Notes on designing a minibinder against an iron-sulfur cluster assembly accessory protein

The target is an iron-sulfur cluster assembly accessory protein from a Gammaproteobacteria bacterium, possibly one domain of it: MSSSSQPITLTESAARQVAESAAQADIKDTALRFAVEKLDSGQFRYAMGFDDVNNESDLRYQSQGIDIVVAPDSIDLLDGTVMDYVELDNGEKQFVFLNPNDPNYSPASSS
The binder is a minibinder of 73 residues, and the starting design is: SKRRRYRIDGYTVDIELLPGNNVSVIMERKDGRKYLYLLFGNALPIDLDKLAKIPSAERREVFKRAMREFRKN

Co-folded model of the target and the binder:
Amino acid sequence: MSSSSQPITLTESAARQVAESAAQADIKDTALRFAVEKLDSGQFRYAMGFDDVNNESDLRYQSQGIDIVVAPDSIDLLDGTVMDYVELDNGEKQFVFLNPNDPNYSPASSS
Amino acid sequence: SKRRRYRIDGYTVDIELLPGNNVSVIMERKDGRKYLYLLFGNALPIDLDKLAKIPSAERREVFKRAMREFRKN
């Protein structure tokens, strides 16, 4: 029940960076929409955007003060995802999608 | 970093390649309204039709055309 009602959530770090990116682009009063594609290879590919699309069937909620929109066909692919903003091993800060449905997600992987 | 600006169907489209092979797209309509899109990992996707789920139908073709030009290196 709870995972279906908020398939993707944000960490505080991710929410701050999302808000900063929107402010730098002069984006106001627009919810954050997520999309995920499962490629034929099985690889997941993520995108997000501030767009004024408004579909009645979309799932809408807040995470860390950010208004979020998810289309119905993306809910299962995103279910249980946390988006974080972290420093990677190469020293660069990036958004990462911690998605248990993604075969490349491995919080304790040695491979 | 690679950065390009395109003018397509009444939009100005700014596309920038970011660290981590991510892509930022800002579309500005003639009335000044702006839209921001972020594409993550393998930021120059081969199948633009699958990626065009985020822009509304009005902006979808403009987004795809700009991304195709950006991918030409």
């Amino acid at each position: 029940m709870s995972s279906s009602s908020q398939p993707i959530t944000l960490t505080e770090s991710a929410a701050r960076q999302v808000a900063e990116s929107a402010a730098q682009a002069d984006i106001k009063d627009t919810a954050l929409r997520f999309a995920v594609e499962k490629l034929d290879s099985g690889q997941f590919r993520y995108a997000m955007g501030f767009d004024d699309v408004n579909n009645e069937s979309d799932l809408r909620y807040q995470s860390q003060g950010i208004d979020i929109v998810v289309a119905p066909d993306s809910i299962d692919l995103l279910d249980g995802t946390v988006m974080d903003y972290v420093e990677l091993d190469n020293g660069e800060k990036q958004f990462v999608f911690l998605n248990p449905n993604d075969p490349n997600y491995s919080p304790a992987s040695s491979s | 970093s690679k950065r390009r600006r395109y003018r397509i169907d009444g939009y100005t489209v700014d596309i920038e390649l970011l660290p981590g092979n991510n892509v930022s797209v800002i579309m500005e309509r003639k009335d000044g309204r702006k839209y921001l899109y972020l594409l993550f990992g393998n930021a120059l996707p081969i199948d633009l039709d699958k990626l065009a789920k985020i822009p509304s139908a009005e902006r979808r073709e403009v987004f795809k055309r700009a991304m195709r030009e950006f991918r030409k290196n």

Every structure and every binding outcome in these notes is computed; none has been measured in an experiment.

The site on the target is built mostly from β-strands. Its middle is largely hydrophobic, with Ala35, Val36, Ala47, Met48, Phe50, Phe95 and Phe97. Charge surrounds this patch: Asp51 and Asp52 in a loop, and Arg33, Glu37, Arg45 and Glu92 on the strands. A binder therefore has to cover a greasy surface and also cope with acidic neighbors.

The starting design meets this site mainly with its fourth strand. The backbones of binder Leu36, Leu38 and Phe40 hydrogen-bond to the backbones of target Phe50, Met48 and Tyr46. Between them, binder Tyr35 and Tyr37 hydrogen-bond to Asp52 and Asp51. Binder Arg33 and Arg59 form salt bridges with the same acidic loop. Binder Lys50, on the first helix, rests against Glu37, and Ile54, in the loop after that helix, reaches the hydrophobic middle. This design is the first template.

The first candidate carries the mutation Ile46→Val. The complex between the target and this variant is predicted to bind about as tightly as the template, so the template stays. Ile46 sits in a binder loop and only grazes target Arg45; Val46 makes no lasting contact at all. Both side chains are aliphatic and neither has much to hold, which probably explains the small effect.

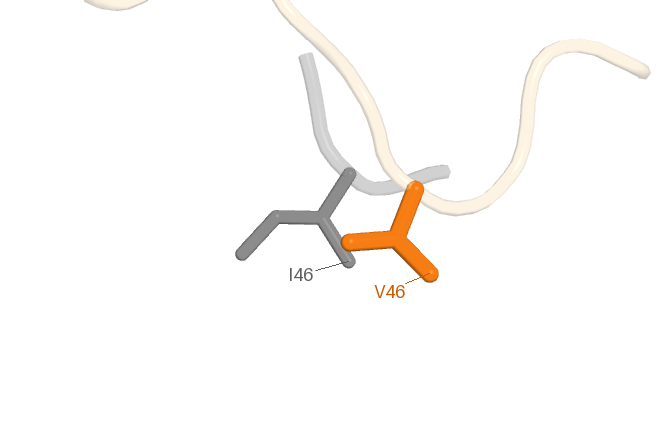
Close-up of Ile46→Val, with the old side chain gray, the new one orange and the target's residues blue; no target residue is close enough to be drawn. Each close-up shows one of several predicted models, with close polar atoms joined by dashes; the text counts only contacts that most of the models share.

The next candidate combines Leu38→Phe, Leu51→Met and Ile54→Phe. As a result of these mutations, predicted affinity toward the target is gained, and this variant becomes the template. Phe38 keeps its backbone pairing with target Met48 and still covers that residue, though it no longer rests on Phe95. Met51 now lies against Ala47, which Leu51 touched only lightly. Phe54 covers Ala47 and Met48, fewer residues than Ile54 did. Elsewhere, the backbone of binder Gly20 gains a hydrogen bond to Gln94 and Ile26 reaches Ala25, while Tyr35 loses its packing against Asp51. Larger or longer nonpolar side chains suit a hydrophobic patch, but the three changes arrive together and none can be credited alone.

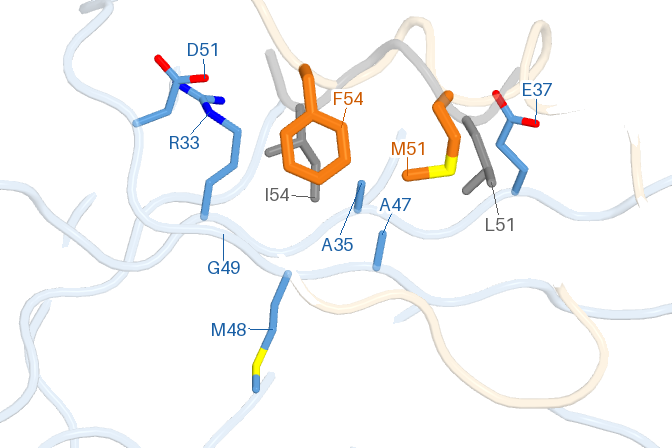
Close-up of Ile54→Phe and Leu51→Met beside target Arg33, Ala35, Glu37, Ala47, Met48, Gly49 and Asp51.

The next candidate tests the loop position by itself, with Phe54→Met. Following this mutation, the target is predicted to be bound worse than by the template, which is kept. Phe54 covers target Ala47 and Met48; Met54 holds no lasting contact. The whole binder also shifts on the target. Lys50 leaves Glu37 and Met51 leaves Ala47, while Phe70 finds Arg33 and Ala35 and Tyr35 returns to Asp51. A likely reason for the loss is that flexible methionine does not replace the broad aromatic ring, although the shift blurs the comparison.

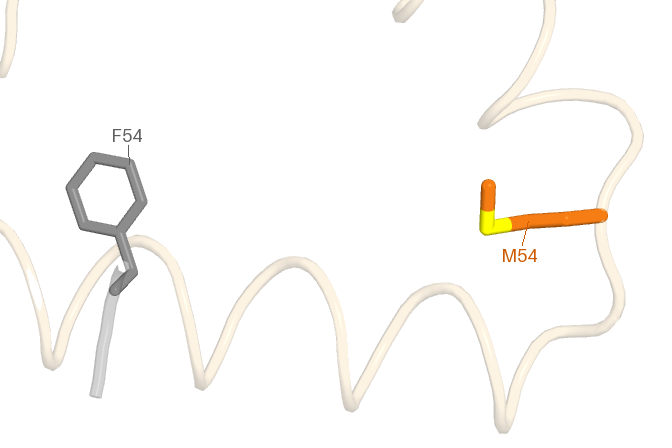
Close-up of Phe54→Met, with the old binder laid onto the new pose; no target residue is close enough to be drawn.

Another candidate brings together Tyr35→Arg, Leu36→Phe and Arg59→His. The complex between the target and this variant is predicted to bind far less tightly than the template, which stays in place. Arg35 gains a salt bridge with target Asp52, where Tyr35 has only light contacts with Ile27, Phe50 and Asp52. Phe36 keeps Ile27, Phe50 and the backbone pairing but gives up Ser21. His59 loses the salt bridges that Arg59 makes with Asp51 and Asp52. Losing that charge pairing may contribute, yet the mutations cannot be separated here. What is clear is that a new salt bridge at position 35 does not rescue the set.

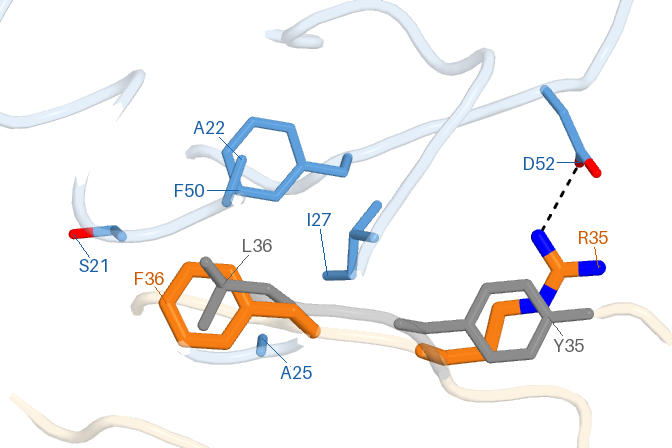
Close-up of Leu36→Phe and Tyr35→Arg beside target Ser21, Ala22, Ala25, Ile27, Phe50 and Asp52.

Position 35 is then changed alone, with Tyr35→Val. As a result, predicted affinity toward the target is lost, and the template does not change. Val35 rests against target Asp51, while the light contacts of Tyr35 with Ile27, Phe50 and Asp52 go. The Gly20 backbone hydrogen bond to Gln94 disappears as well. A small aliphatic side chain offers neither the ring nor the hydroxyl of tyrosine, and beside an acidic residue that is a plausible handicap.

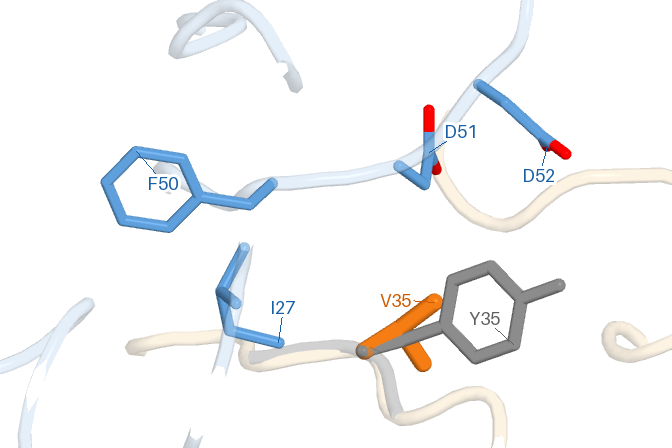
Close-up of Tyr35→Val beside target Ile27, Phe50, Asp51 and Asp52.

Ile46→Val now returns, this time on the newer template. Following this mutation, the target is predicted to be bound about as well as by the template, so nothing is carried forward. Both side chains only brush target Arg45. Tyr35 regains Asp51 and Phe54 gains Gly49, but these additions bring no predicted benefit. The position seems to lie too far out for a trimmed aliphatic chain to matter.

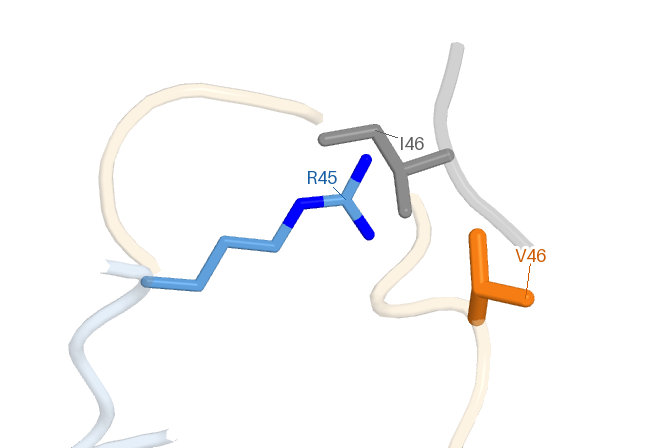
Close-up of Ile46→Val on the newer template, with the old binder laid onto the new pose, beside target Arg45.

The next candidate carries Phe38→Ile in the central strand. The complex between the target and this variant is predicted to bind less tightly than the template, which is retained. Ile38 keeps both the backbone pairing with target Met48 and the packing against it. Met51 even gains Val36 and Glu37, while Gly20 loses its hydrogen bond to Gln94. The direct contacts of residue 38 therefore do not explain the result; the loss of an aromatic ring over a hydrophobic surface is only a possible reason.

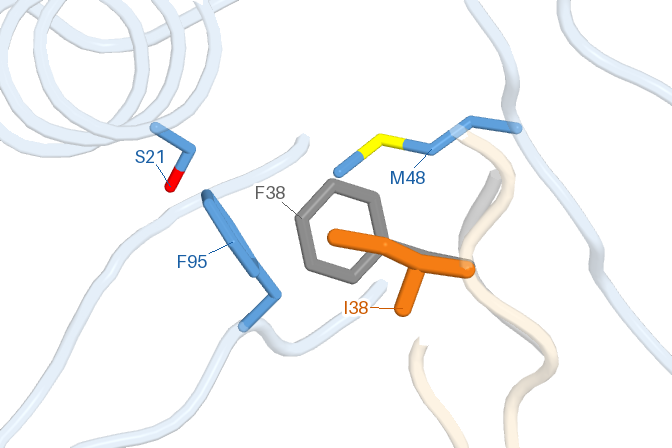
Close-up of Phe38→Ile beside target Ser21, Met48 and Phe95.

A further candidate combines Leu36→Val, Asp47→Asn and Phe54→Trp. As a result of these mutations, predicted affinity toward the target is lost, and the template stands. Val36 keeps Ile27, Phe50 and the backbone pairing but loses Ser21. Asn47 gives up the backbone hydrogen bond that Asp47 makes to target Arg45. Trp54 trades Ala47 for Arg33, Ala35 and Gly49 while holding Met48. Elsewhere, Ile26 leaves Ala25. The shorter side chain at 36 may fill its pocket less well, but no single mutation can be blamed.

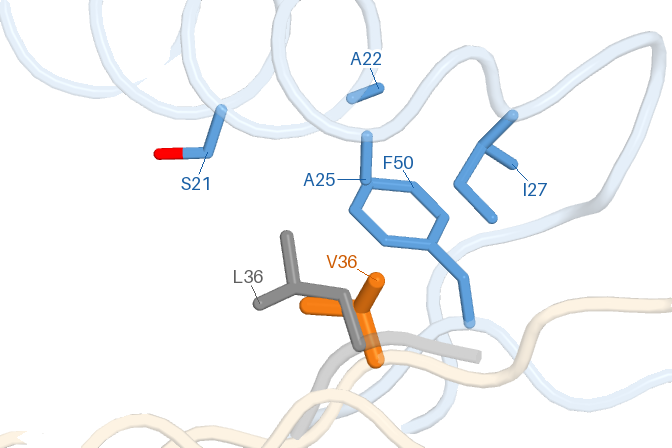
Close-up of Leu36→Val beside target Ser21, Ala22, Ala25, Ile27 and Phe50.

On the first helix, a candidate carries Lys53→Ile. Following this mutation, the target is predicted to be bound about as well as by the template, so the lysine stays. Lys53 forms a salt bridge with target Asp73. Ile53 gives that up and lies instead against Arg33, Ala47, Met48 and Gly49. One reading is that nonpolar contact roughly pays for the lost charge pair.

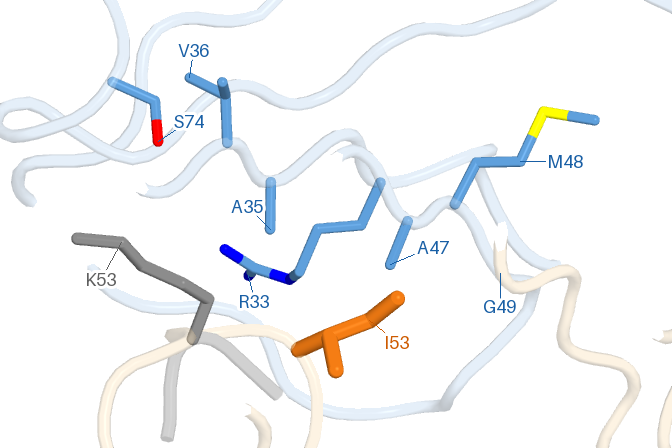
Close-up of Lys53→Ile beside target Arg33, Ala35, Val36, Ala47, Met48, Gly49 and Ser74.

The next candidate carries Tyr37→Gln. The complex between the target and this variant is predicted to bind far less tightly than the template, which remains. Tyr37 hydrogen-bonds to target Asp51 and packs against it; Gln37 leaves Asp51 for Gly49. Gly20 and Ile26 also lose their contacts with Gln94 and Ala25. Glutamine is polar but has no ring, so the aromatic surface may be what is missed.

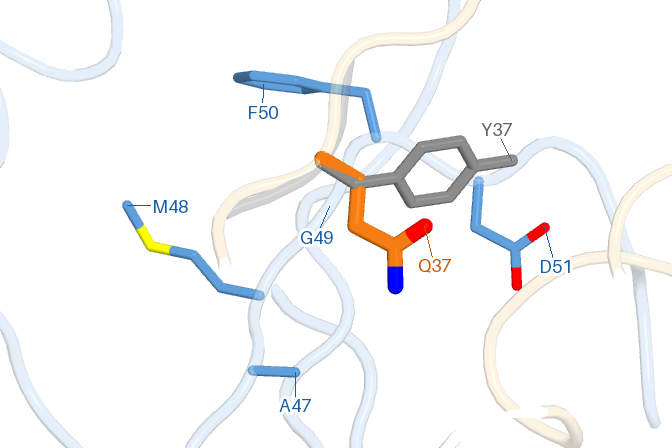
Close-up of Tyr37→Gln beside target Ala47, Met48, Gly49, Phe50 and Asp51.

Three mutations come together in the following candidate: Leu39→Ala, Phe40→Leu and Arg59→Asn. As a result, a large share of predicted affinity toward the target is lost, and the template is unchanged. Ala39 loses the light touch of Leu39 on Tyr46 and Ala47. Leu40 keeps the backbone pairing with Tyr46 but no longer reaches Ala47 or Phe95. Asn59 loses both salt bridges with Asp51 and Asp52. Less hydrophobic cover and less positive charge both fit the result, but their shares are unknown.

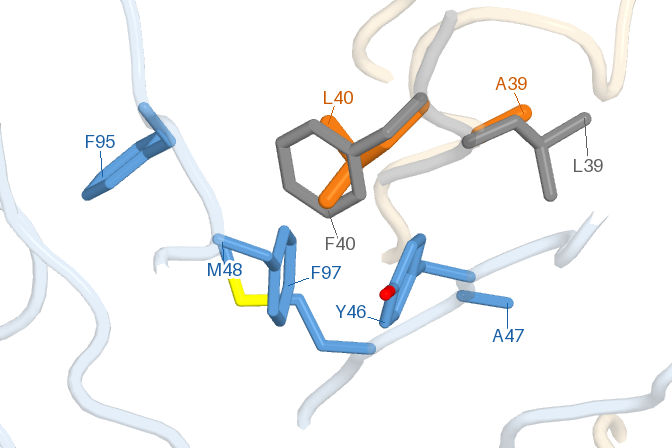
Close-up of Phe40→Leu and Leu39→Ala beside target Tyr46, Ala47, Met48, Phe95 and Phe97.

Position 37 comes back with Tyr37→Lys. Following this mutation, the target is predicted to be bound far worse than by the template, which holds its place. Lys37 only skims target Met48 and Gly49 and makes no salt bridge with Asp51, despite the opposite charge. Binder Asp47 also comes near Glu37, a pair of like charges. A flexible charged chain appears to be a poor substitute for the tyrosine ring.

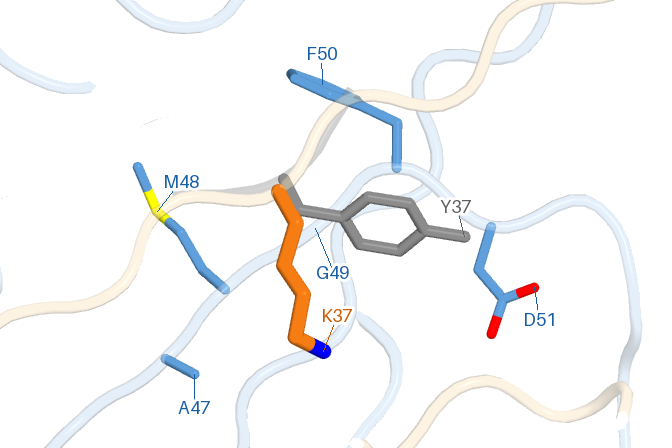
Close-up of Tyr37→Lys beside target Ala47, Met48, Gly49, Phe50 and Asp51.

At the start of the fourth strand, a candidate carries Arg33→Met. The complex between the target and this variant is predicted to bind about as tightly as the template, so the arginine is kept. Arg33 forms a salt bridge with target Asp52; Met33 has no lasting contact. That charge pair seems to add little overall, perhaps because Arg59 already serves the same acidic loop.

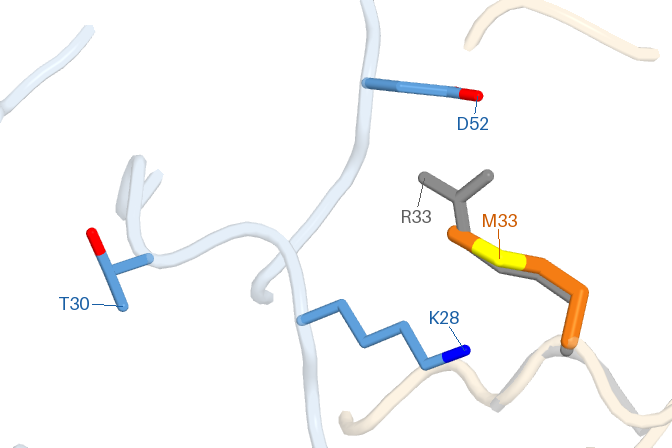
Close-up of Arg33→Met beside target Lys28, Thr30 and Asp52.

A candidate with Tyr37→Phe removes only the hydroxyl from position 37. As a result of this mutation, predicted affinity toward the target is neither gained nor lost to any real extent, and the template keeps its tyrosine. Phe37 loses the hydrogen bond to Asp51 and touches Met48, Gly49 and Asp51 only lightly. Since the ring remains, aromaticity probably matters more here than the hydrogen bond.

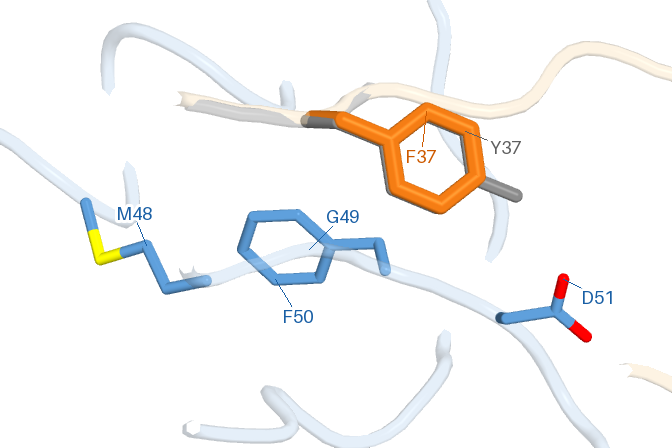
Close-up of Tyr37→Phe beside target Met48, Gly49, Phe50 and Asp51.

Arg33→Gln gives a polar, uncharged version of the earlier test at position 33. Following this mutation, the target is predicted to be bound about as well as by the template, which is not replaced. Gln33, like Met33, finds no lasting partner, and the salt bridge with Asp52 is gone. Neither polarity nor charge seems to be demanded at this position.

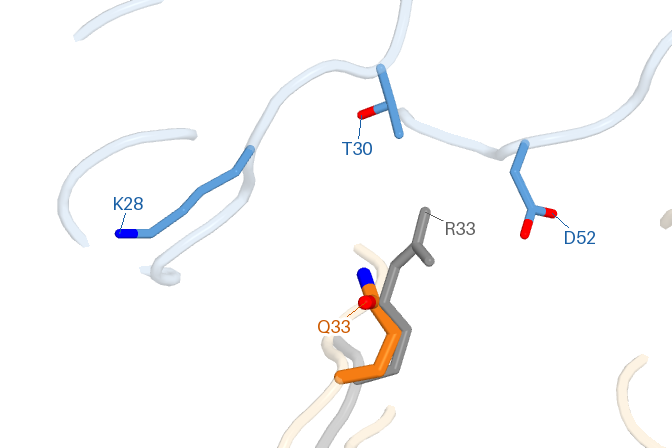
Close-up of Arg33→Gln beside target Lys28, Thr30 and Asp52.

The next candidate carries Phe40→Tyr. The complex between the target and this variant is predicted to bind less tightly than the template, so phenylalanine stays. Phe40 covers target Tyr46, Ala47, Met48, Phe95 and Phe97. Tyr40 keeps the backbone pairing and the three aromatic neighbors but loses Ala47 and Met48. Gly20 and Ile26 lose their contacts too. An added hydroxyl is probably unwelcome in so hydrophobic a place.

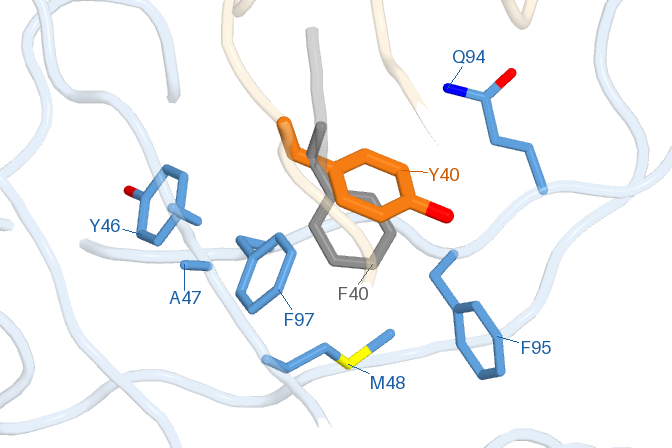
Close-up of Phe40→Tyr beside target Tyr46, Ala47, Met48, Gln94, Phe95 and Phe97.

In the loop after the first helix, a candidate carries Pro55→Val. As a result of this mutation, predicted affinity toward the target is gained, and the variant becomes the new template. Pro55 rests on target Val53, whereas Val55 only grazes Asp51. Nearby, the backbone of Ser56 gains a hydrogen bond to Asp51 and Met51 reaches Glu37, while Gly20 loses Gln94. The side chain's own contacts do not explain the gain; the neighboring changes may help.

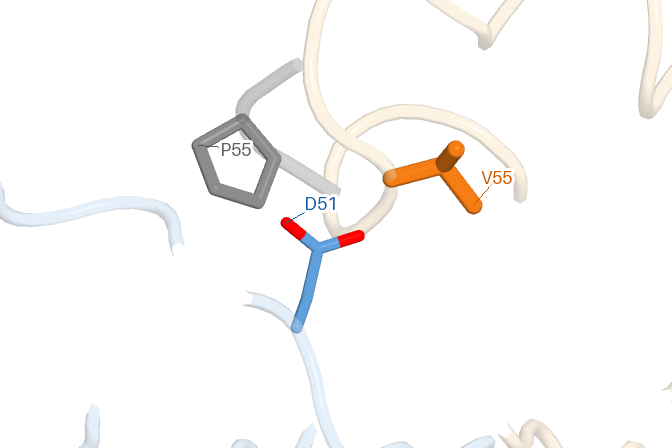
Close-up of Pro55→Val, with the old binder laid onto the new pose, beside target Asp51.

On this template, the next candidate carries Lys50→Phe. Following this mutation, the target is predicted to be bound better than by the template, and the variant takes over that role. Lys50 lies against target Glu37 alone. Phe50 spreads over Ala35, Val36, Glu37, Arg45, Tyr46 and Ala47, displacing Met51 from Glu37, Arg45 and Tyr46. Leu36 also gains Ala25, Phe38 regains Phe95, and Asp47 forms a salt bridge with Arg45. Broad hydrophobic cover is the likeliest reason for the gain.

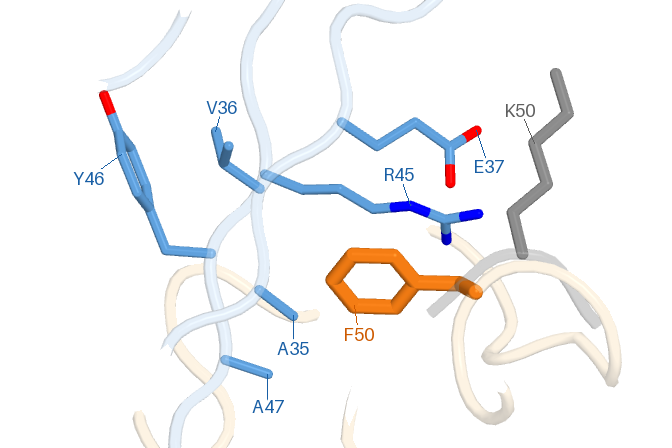
Close-up of Lys50→Phe beside target Ala35, Val36, Glu37, Arg45, Tyr46 and Ala47.

One more candidate carries Ile46→Glu. The complex between the target and this variant is predicted to bind about as tightly as the template, so Ile46 stays. Glu46 merely brushes target Arg45, as Ile46 does, and forms no salt bridge. The Pro45 backbone also loses its hydrogen bond to Arg45. Opposite charge alone, without a firm contact, seems to offer little.

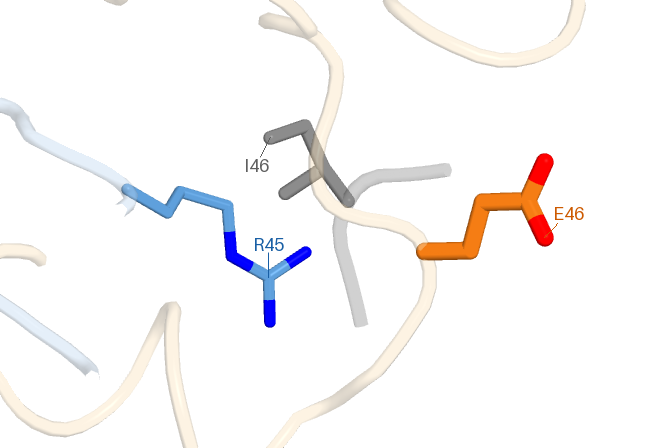
Close-up of Ile46→Glu beside target Arg45.

The best design overall is the Lys50→Phe variant, which also carries Leu38→Phe, Leu51→Met, Ile54→Phe and Pro55→Val. It is predicted to bind far better than the starting design: SKRRRYRIDGYTVDIELLPGNNVSVIMERKDGRKYLYFLFGNALPIDLDFMAKFVSAERREVFKRAMREFRKN

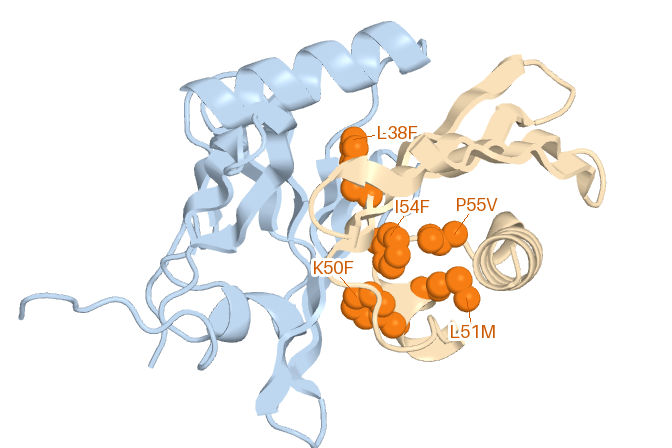
The whole final complex, with the target pale blue, the binder pale orange and the side chains that differ from the start shown as orange spheres.

What this target wants, as far as the predictions favor anything, is an aromatic and hydrophobic face with polar groups at its edge. On the fourth strand, position 37 needs a ring: tyrosine and phenylalanine serve about equally, while glutamine and lysine cost a great deal. Position 40 favors phenylalanine over tyrosine, and position 38 favors phenylalanine over isoleucine. Position 35 favors tyrosine over valine; arginine there was tried only in company. Leucine at 36 is the safe choice, though its alternatives were never tested alone.

On the first helix and the loop after it, phenylalanine at 50 is the clearest single gain with a contact-based explanation. Phenylalanine at 54 is favored over methionine, while tryptophan remains unresolved. Valine at 55 helps for reasons the contacts leave open. Arg59 is worth keeping for its salt bridges with target Asp51 and Asp52, but both of its replacements came with other mutations. Positions 33, 46 and 53 tolerate the changes tried and are poor places to look for large gains. The main things to avoid are losing the ring at 37, adding a hydroxyl at 40, and assuming that a new charge beside an opposite one will always pay.